Designing a minibinder against FlgN

The target is a FlgN protein from Eubacteriales, possibly a single domain of it. The site is a largely helical surface, with hydrophobic side chains flanked by charged ones.

Target sequence: MGEKSKDMIIKIQSLLEEKKAALEEIYELTLGQKNDIENNEGENLHGFIDKKQVEIDKIKKIDEDFEEAAKLLKEELQIESFESISVADYPEFKNIKDLITDIMDLARSIMELEEQNKIKVQNLIDDIKKDIKMVNSGQKFLKAYDKPNINISGIYIDSKK

Starting binder, 92 residues: DREEEARETLTELIEVLREFLKEDDDDDDDDDDDDDIEDELQQEDDEAKEERKKEIKSSSWGGLPEITRYLRRSVNIQRVFVGALELADEDR

A model of the two together, with the target as the first chain:
């Protein structure tokens, strides 16, 4: 393998390491959202979302650079697909495959945690709606309680007297 | 009414994004067939078989940008959920 190809592989590894680090930060921020939902009724979710957006914008740029670097490497190696690459011949390619596996596993973990958080926010919204409905029903009950019918019946004192 | 419309919109977007992420995860969405074949071969040469499977999946590398697309859509949905939460609080 030429020195130029090794440099291209090292660049791809660096890009994937940066993407993995950004996804790890997104995972930690998503855990922060979980704690905020559970302990603070989600009052700080905007801040977590904004920080996640910063990391996502980084990853978008990394994906653009990765696509270009991967295209150039395929041209340099004169291959259509990286499946033709033997890890025994290119030990650095094993690191790339391991990084991609880690990234996919991390993305799956983020997705699962985000789904759990979504359900908890939905439940929080539903609980608030229940509170509104109970207050409105209580107001109707208090209005009906003030009607003369209830007061007239309530003049009767308990037989214990 | 605004809460109900927001919930329905969020649900639809979430379903679309979950199918999108499922497509990213599932170049082989028929898990039963492929998993059975993989299990039989794994008894003899698990690491070599696993490496071939990863090479086939990584040959597309198309799943990497789809992670970012999912995350961008997910954050947009999360902003809508926070908006719905704020509307519910405002009515309280």
């Amino acid at each position: 393998m030429g020195e130029k190809s090794k440099d291209m592989i090292i660049k791809i590894q660096s890009l994937l390491e940066e993407k993995k680090a950004a996804l790890e930060e997104i995972y930690e921020l998503t855990l922060g959202q979980k704690n905020d939902i559970e302990n603070n009724e989600g009052e700080n979710l905007h801040g977590f979302i904004d920080k996640k957006q910063v990391e996502i914008d980084k990853i978008k740029k990394i994906d653009e650079d990765f696509e270009e670097a991967a295209k150039l490497l395929k041209e340099e190696l004169q291959i259509e697909s990286f499946e033709s690459i033997s890890v025994a011949d290119y030990p650095e390619f094993k690191n790339i495959k391991d990084l991609i596996t880690d990234i996919m596993d991390l993305a799956r973990s983020i997705m699962e945690l985000e789904e759990q958080n979504k359900i908890k926010v939905q439940n929080l919204i539903d609980d608030i709606k229940k509170d509104i409905k109970m207050v409105n029903s209580g107001q109707k009950f208090l209005k009906a309680y003030d009607k003369p019918n209830i007061n007239i019946s309530g003049i009767y004192i308990d037989s214990k007297k | 009414d605004r809460e109900e419309e927001a919930r329905e919109t969020l649900t639809e977007l979430i379903e679309v994004l979950r199918e999108f992420l499922k497509e990213d995860d599932d170049d082989d969405d028929d898990d039963d067939d492929d998993d059975d074949i993989e299990d039989e071969l794994q008894q003899e040469d698990d690491e070599a078989k696993e490496e071939r499977k990863k090479e086939i999946k990584s040959s597309s590398w198309g799943g990497l940008p789809e992670i970012t697309r999912y995350l961008r859509r997910s954050v947009n949905i999360q902003r809508v959920f926070v908006g719905a939460l704020e509307l519910a609080d405002e009515d309280r």

All structures and binding outcomes here come from computational prediction, not measurement. Each step changes the best binder so far, called the incumbent, and is compared with it. The starting binder meets the target through its third helix.

Step 1. What happens with Arg52→Leu in the binder's second helix and Ala88→Leu in its third?

Result: Predicted affinity increases, and both changes are kept. Arg52 had no steady contact, whereas Leu52 packs on target Met111. Leu88 retains alanine's contact with target Ile128 and also reaches Lys129. Added hydrophobic contact plausibly helps, but the pose also shifts, and neither change can be credited alone.

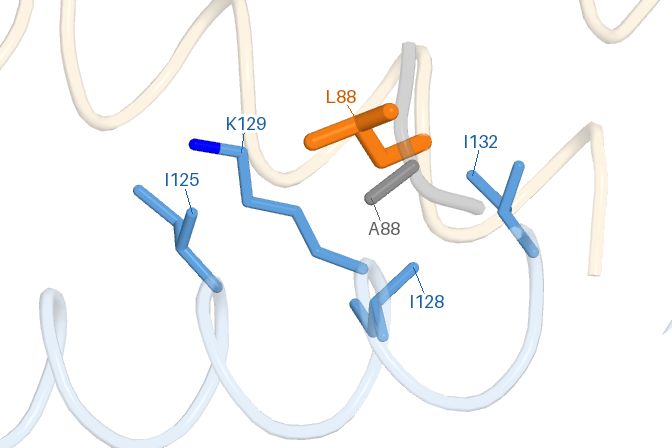
Ala88→Leu near target Ile125, Ile128, Lys129 and Ile132, with the old side chain gray, the new one orange and target residues blue. These views use one predicted model apiece and draw its polar contacts as dashes; a bond that most other predictions lack is treated as absent in the text.

Step 2. How does Leu71→His, in the third helix, fare?

Result: Predicted binding is about the same, so the incumbent stays. Leucine packed on target Ile56, and histidine adds Leu23 and Ile110. The wider contact may be offset by the cost of placing a polar ring among hydrophobic groups.

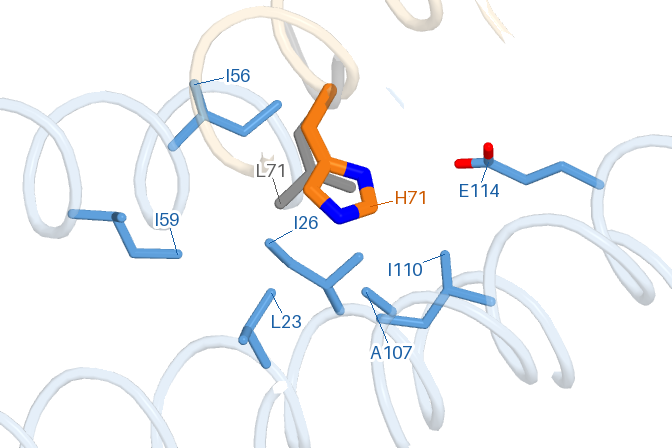
Leu71→His among target Leu23, Ile26, Ile56 and Ile110.

Step 3. What follows from the loop changes Asp1→Tyr and Ser60→Arg, with Trp61→Asn in the third helix?

Result: Predicted binding is weaker, and the set is dropped. Position 1 makes no steady contact either way, and Arg60 adds a salt bridge to target Glu83. Trp61 filled a hydrophobic patch including target Phe66, Phe82, Phe93 and Ile100, which asparagine only grazes. That unreplaced packing is a likely cause.

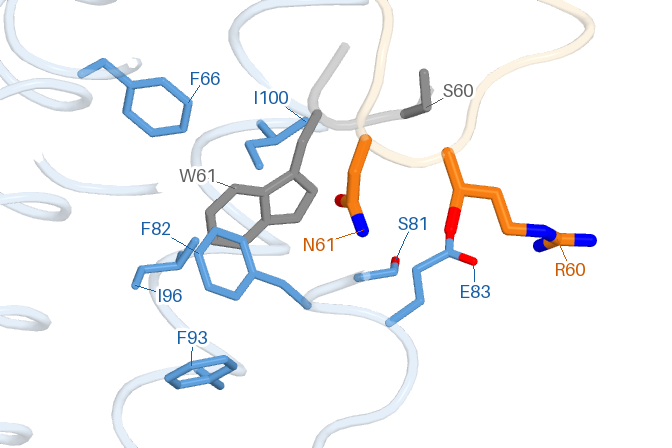
Trp61→Asn and Ser60→Arg beside target Phe66, Phe82, Glu83 and Ile100.

Step 4. What about Glu3→Leu in the first helix, with Leu52→Gly and Leu64→Ala?

Result: The combination is computed to be highly unfavorable and is rejected. No reliable bound arrangement emerges, so the new contacts are unknown. Glu3 had no steady partner, but Leu52 lay on target Met111, and third-helix Leu64 on Phe66, Ile100, Ile103 and Met104. Shrinking both leucines probably removes packing, and glycine may also loosen its helix.

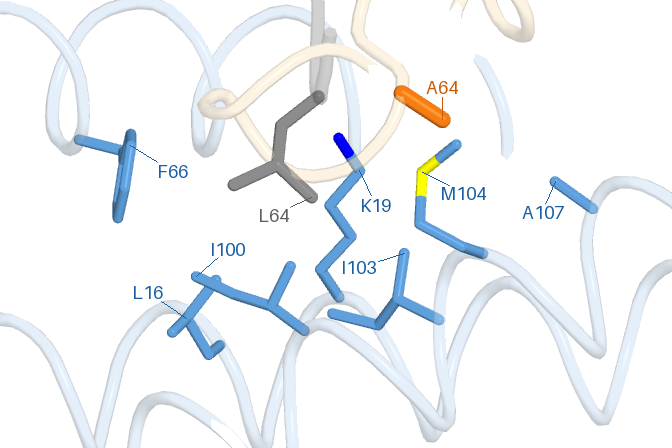
Leu64→Ala with target Lys19, Phe66, Ile100, Ile103 and Met104.

Step 5. What does Asp45→Phe do in the second helix?

Result: Predicted binding is stronger, and Phe45 joins the incumbent. Aspartate formed a salt bridge with target Lys118 but sat near the like-charged Glu115. Phenylalanine merely brushes Lys118, so relief of repulsion is a likelier explanation than new packing.

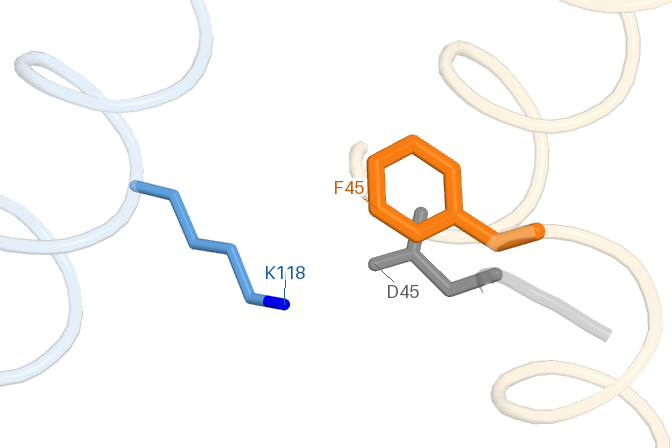
Asp45→Phe near target Lys118, with the old binder laid onto the new pose.

Step 6. How do Lys49→Glu in the second helix and Asp91→Asn in the terminal loop compare?

Result: Predicted affinity is essentially unchanged, and neither is kept. Position 49 still packs on target Met111, but its salt bridge with Glu115 becomes a like-charge pairing. Position 91 skims target Ile132 either way. The contacts do not explain why the charge reversal is tolerated.

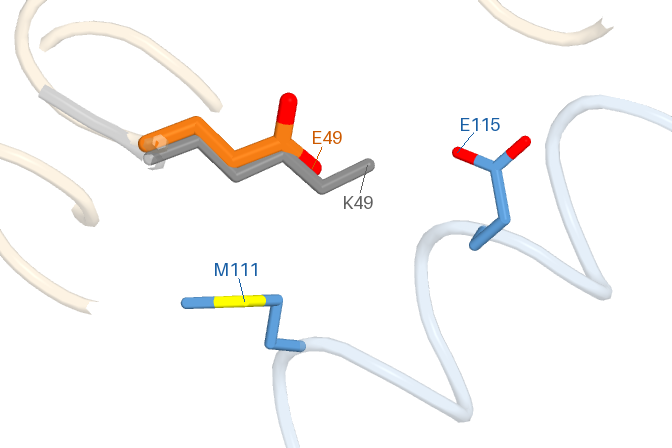
Lys49→Glu beside target Met111 and Glu115.

Step 7. What comes of Trp61→Pro with Leu64→Met?

Result: Predicted affinity decreases sharply, and the incumbent stands. Proline retains only target Ile100 from tryptophan's patch and loses the backbone hydrogen bond to Glu83. Met64 keeps target Phe66 but trades Ile100 and Met104 for Leu16 and Lys19. Either change could be responsible.

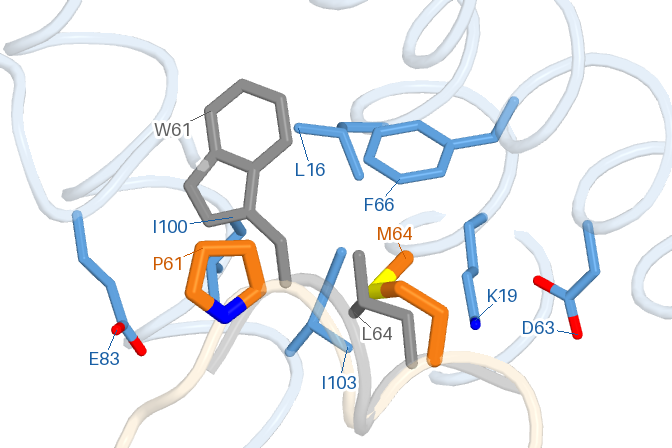
Leu64→Met and Trp61→Pro among target Leu16, Lys19, Phe66, Glu83 and Ile100.

Step 8. What is the effect of Trp61→Glu, Arg72→Ser and Phe81→Tyr, all in the third helix?

Result: The set is computed to be favorable and becomes the incumbent. Glu61 gives up much of the hydrophobic patch but still packs on target Phe66 and Phe82, forms a salt bridge with Lys74 and hydrogen-bonds to the Phe82 backbone. Asparagine and proline offered no such compensation. Ser72 sheds arginine's packing on target Ile56 along with its repulsion from Lys60. Tyr81 rests on target Val121, where phenylalanine touched Lys118 and Ile125. Better charge matching may explain the gain, though no change is isolated.

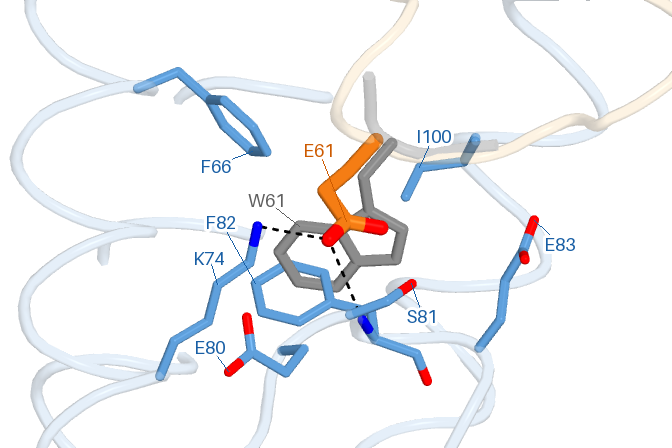
Trp61→Glu beside target Phe66, Lys74, Ser81 and Phe82.

Step 9. How does Leu64→Met behave alone?

Result: Predicted binding is much weaker, so leucine stays. The backbone hydrogen bond to target Lys19 survives, but methionine leaves Ile103 and Met104 for Leu16, Lys19 and Asp63. Binder Glu61 also loses its packing on target Phe66 and Lys74. This pocket seems to need leucine's branched shape as well as its hydrophobicity.

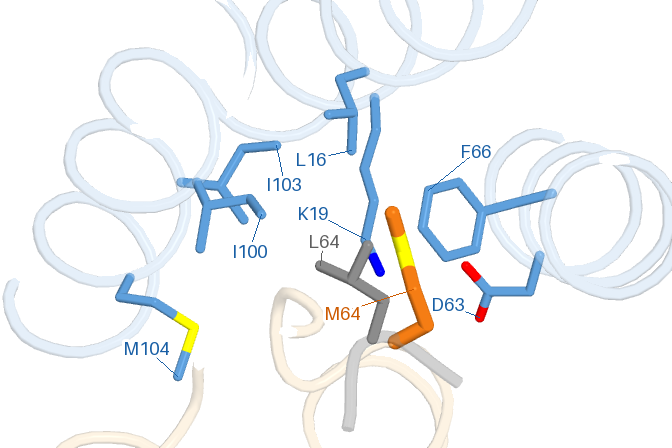
Leu64→Met among target Leu16, Lys19, Asp63, Phe66, Ile103 and Met104.

Step 10. What happens with Tyr70→His in the third helix?

Result: Predicted affinity decreases greatly, and the change is discarded. Tyrosine packed on target Met111 and hydrogen-bonded to Glu114. Histidine makes only glancing contact with either, probably because it is too short to do both jobs.

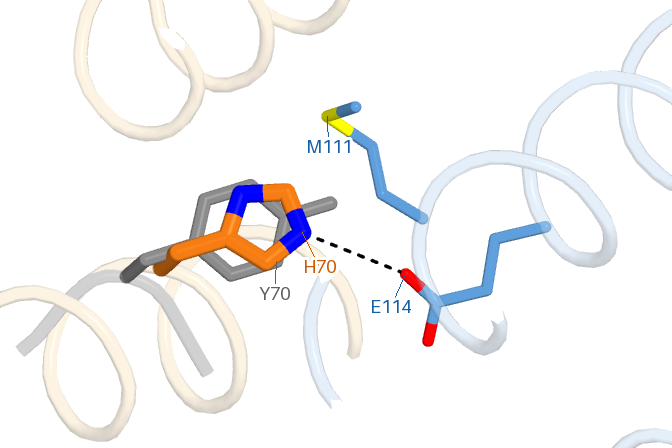
Tyr70→His beside target Met111 and Glu114.

Step 11. What do Ala48→Leu and Lys53→Glu in the second helix do alongside Asp89→Arg in the third?

Result: Predicted binding holds level, and the incumbent remains. Position 48 has no steady contact before or after, while Glu53 loses most of lysine's packing on target Met111. Arg89 replaces repulsion from target Glu41 with a hydrogen bond to its backbone. Gain and loss may cancel.

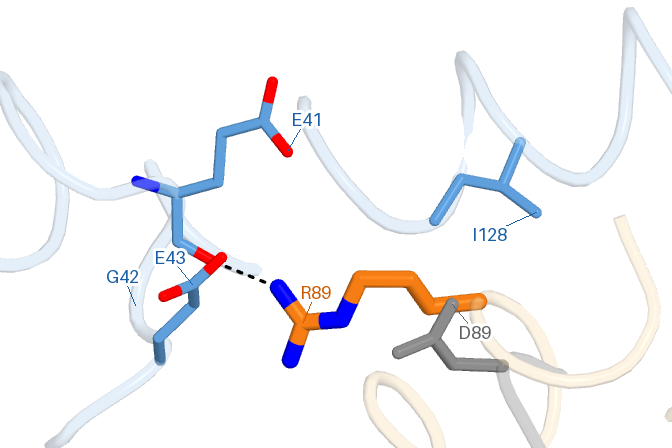
Asp89→Arg near target Glu41, Gly42 and Glu43.

Step 12. How does Tyr70→Met fare?

Result: This change is computed to be unfavorable and is not kept. Methionine cannot reproduce the hydrogen bond to target Glu114 and hardly reaches Met111. Together with histidine, it suggests that the position benefits from both tyrosine's ring and its hydroxyl.

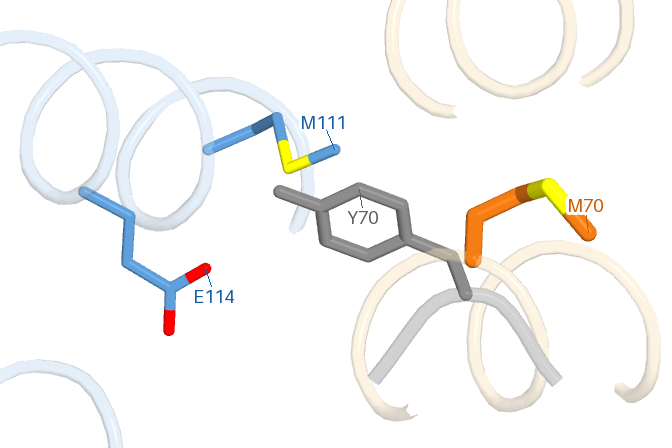
Tyr70→Met beside target Met111 and Glu114.

Step 13. What follows from Leu64→Lys, Ser72→Thr and Glu86→Leu, along the third helix?

Result: Predicted binding is far weaker, and the set is rejected. Lys64 abandons target Phe66, Ile103 and Met104, and the pose shifts. Thr72 gains a hydrogen bond to target Lys60, while Leu86 loses glutamate's bond to His46. A charge suits the hydrophobic pocket poorly, making Lys64 the main suspect.

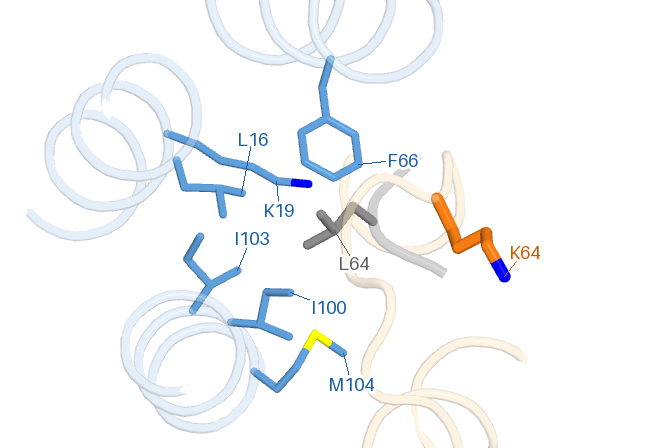
Leu64→Lys with target Lys19, Phe66, Ile103 and Met104.

Step 14. What about Ser58→Asn in the second helix, paired with Leu64→Met?

Result: Predicted affinity decreases steeply, leaving the incumbent in place. Position 58 only grazes target Glu83 in either form. Met64 again loses target Ile103 and Met104, and since it was similarly costly alone, it probably accounts for the drop.

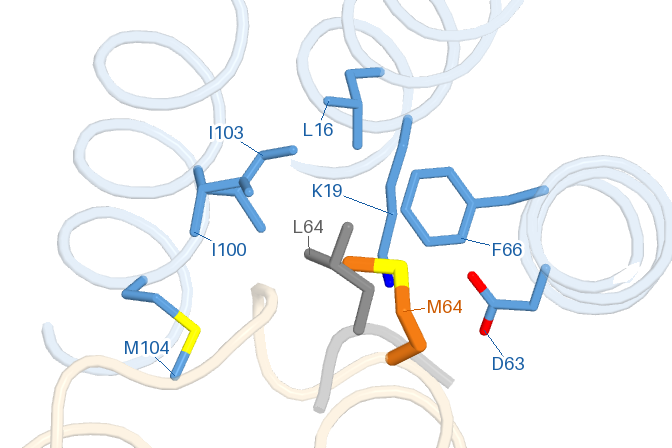
Leu64→Met near target Lys19, Phe66, Ile103 and Met104.

Step 15. What comes of Asp46→Lys in the second helix, with Gln78→Asp and Asp89→Arg in the third?

Result: Predicted affinity barely moves, and none is adopted. Position 46 remains without a steady partner. Gln78 hydrogen-bonded to target Gln33, Lys52 and Glu114. Aspartate keeps Gln33 and gains a salt bridge to Lys118, but puts negative charge beside Glu114. Arg89 again bonds to the target's Glu41 backbone. These trades appear to balance.

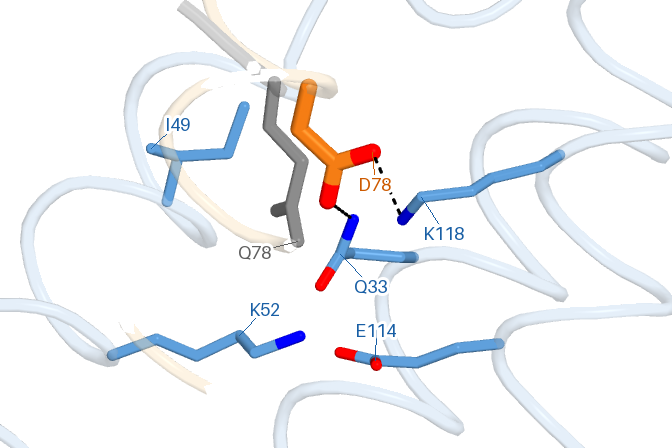
Gln78→Asp among target Gln33, Ile49, Lys52, Glu114 and Lys118.

Step 16. How do Gln42→Asp in the second helix and Ser74→Leu in the third compare?

Result: The pair is computed to be roughly neutral and is not kept. Gln42 had no steady contact, whereas Asp42 forms a salt bridge with target Lys118 and a hydrogen bond with Gln122. Leu74 replaces serine's hydrogen bond to target Glu114 with packing. The pose shifts, and binder Tyr70 loses its bond to Glu114 too, so the new contacts may simply compensate.

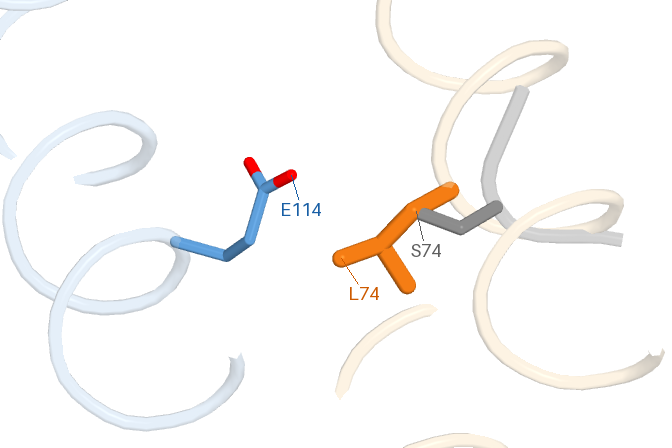
Ser74→Leu beside target Glu114.

The best design is the incumbent from step 8, carrying Asp45→Phe, Arg52→Leu, Trp61→Glu, Arg72→Ser, Phe81→Tyr and Ala88→Leu. Its predicted binding is far stronger than the starting binder's, and its interface is modelled with confidence.

Final sequence: DREEEARETLTELIEVLREFLKEDDDDDDDDDDDDDIEDELQQEFDEAKEELKKEIKSSSEGGLPEITRYLSRSVNIQRVYVGALELLDEDR

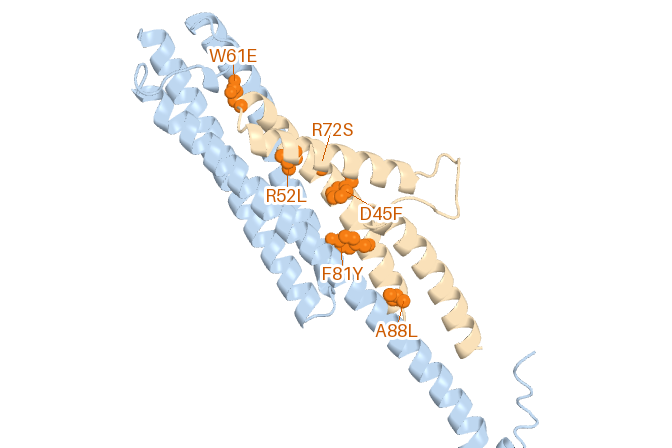
The final complex, target pale blue and binder pale orange, with side chains that differ from the start as orange spheres.

The predictions favor an interface carried by the binder's third helix. The clearest preferences are branched, hydrophobic Leu64 against target Phe66, Ile103 and Met104, and Tyr70 spanning target Met111 and Glu114. Binder Ile67, Leu71, Val75, Val82, Leu85 and Leu88 extend the hydrophobic stripe. Polar binder residues meet matching target partners: Thr68 with Asp63, Ser74 and Gln78 with Glu114, Arg79 with Asp50, and Glu86 with His46. Several of these positions were never varied, so their roles rest on modelled contacts alone.

At the edges, the predictions favor uncharged Phe45 near target Glu115 and, within a combined change, acidic Glu61 facing target Lys74 and neutral Ser72 near Lys60. They disfavor methionine at binder position 64 and histidine or methionine at 70. With less certainty, they also argue against alanine or lysine at 64, and against removing Trp61 without supplying new interactions in its place.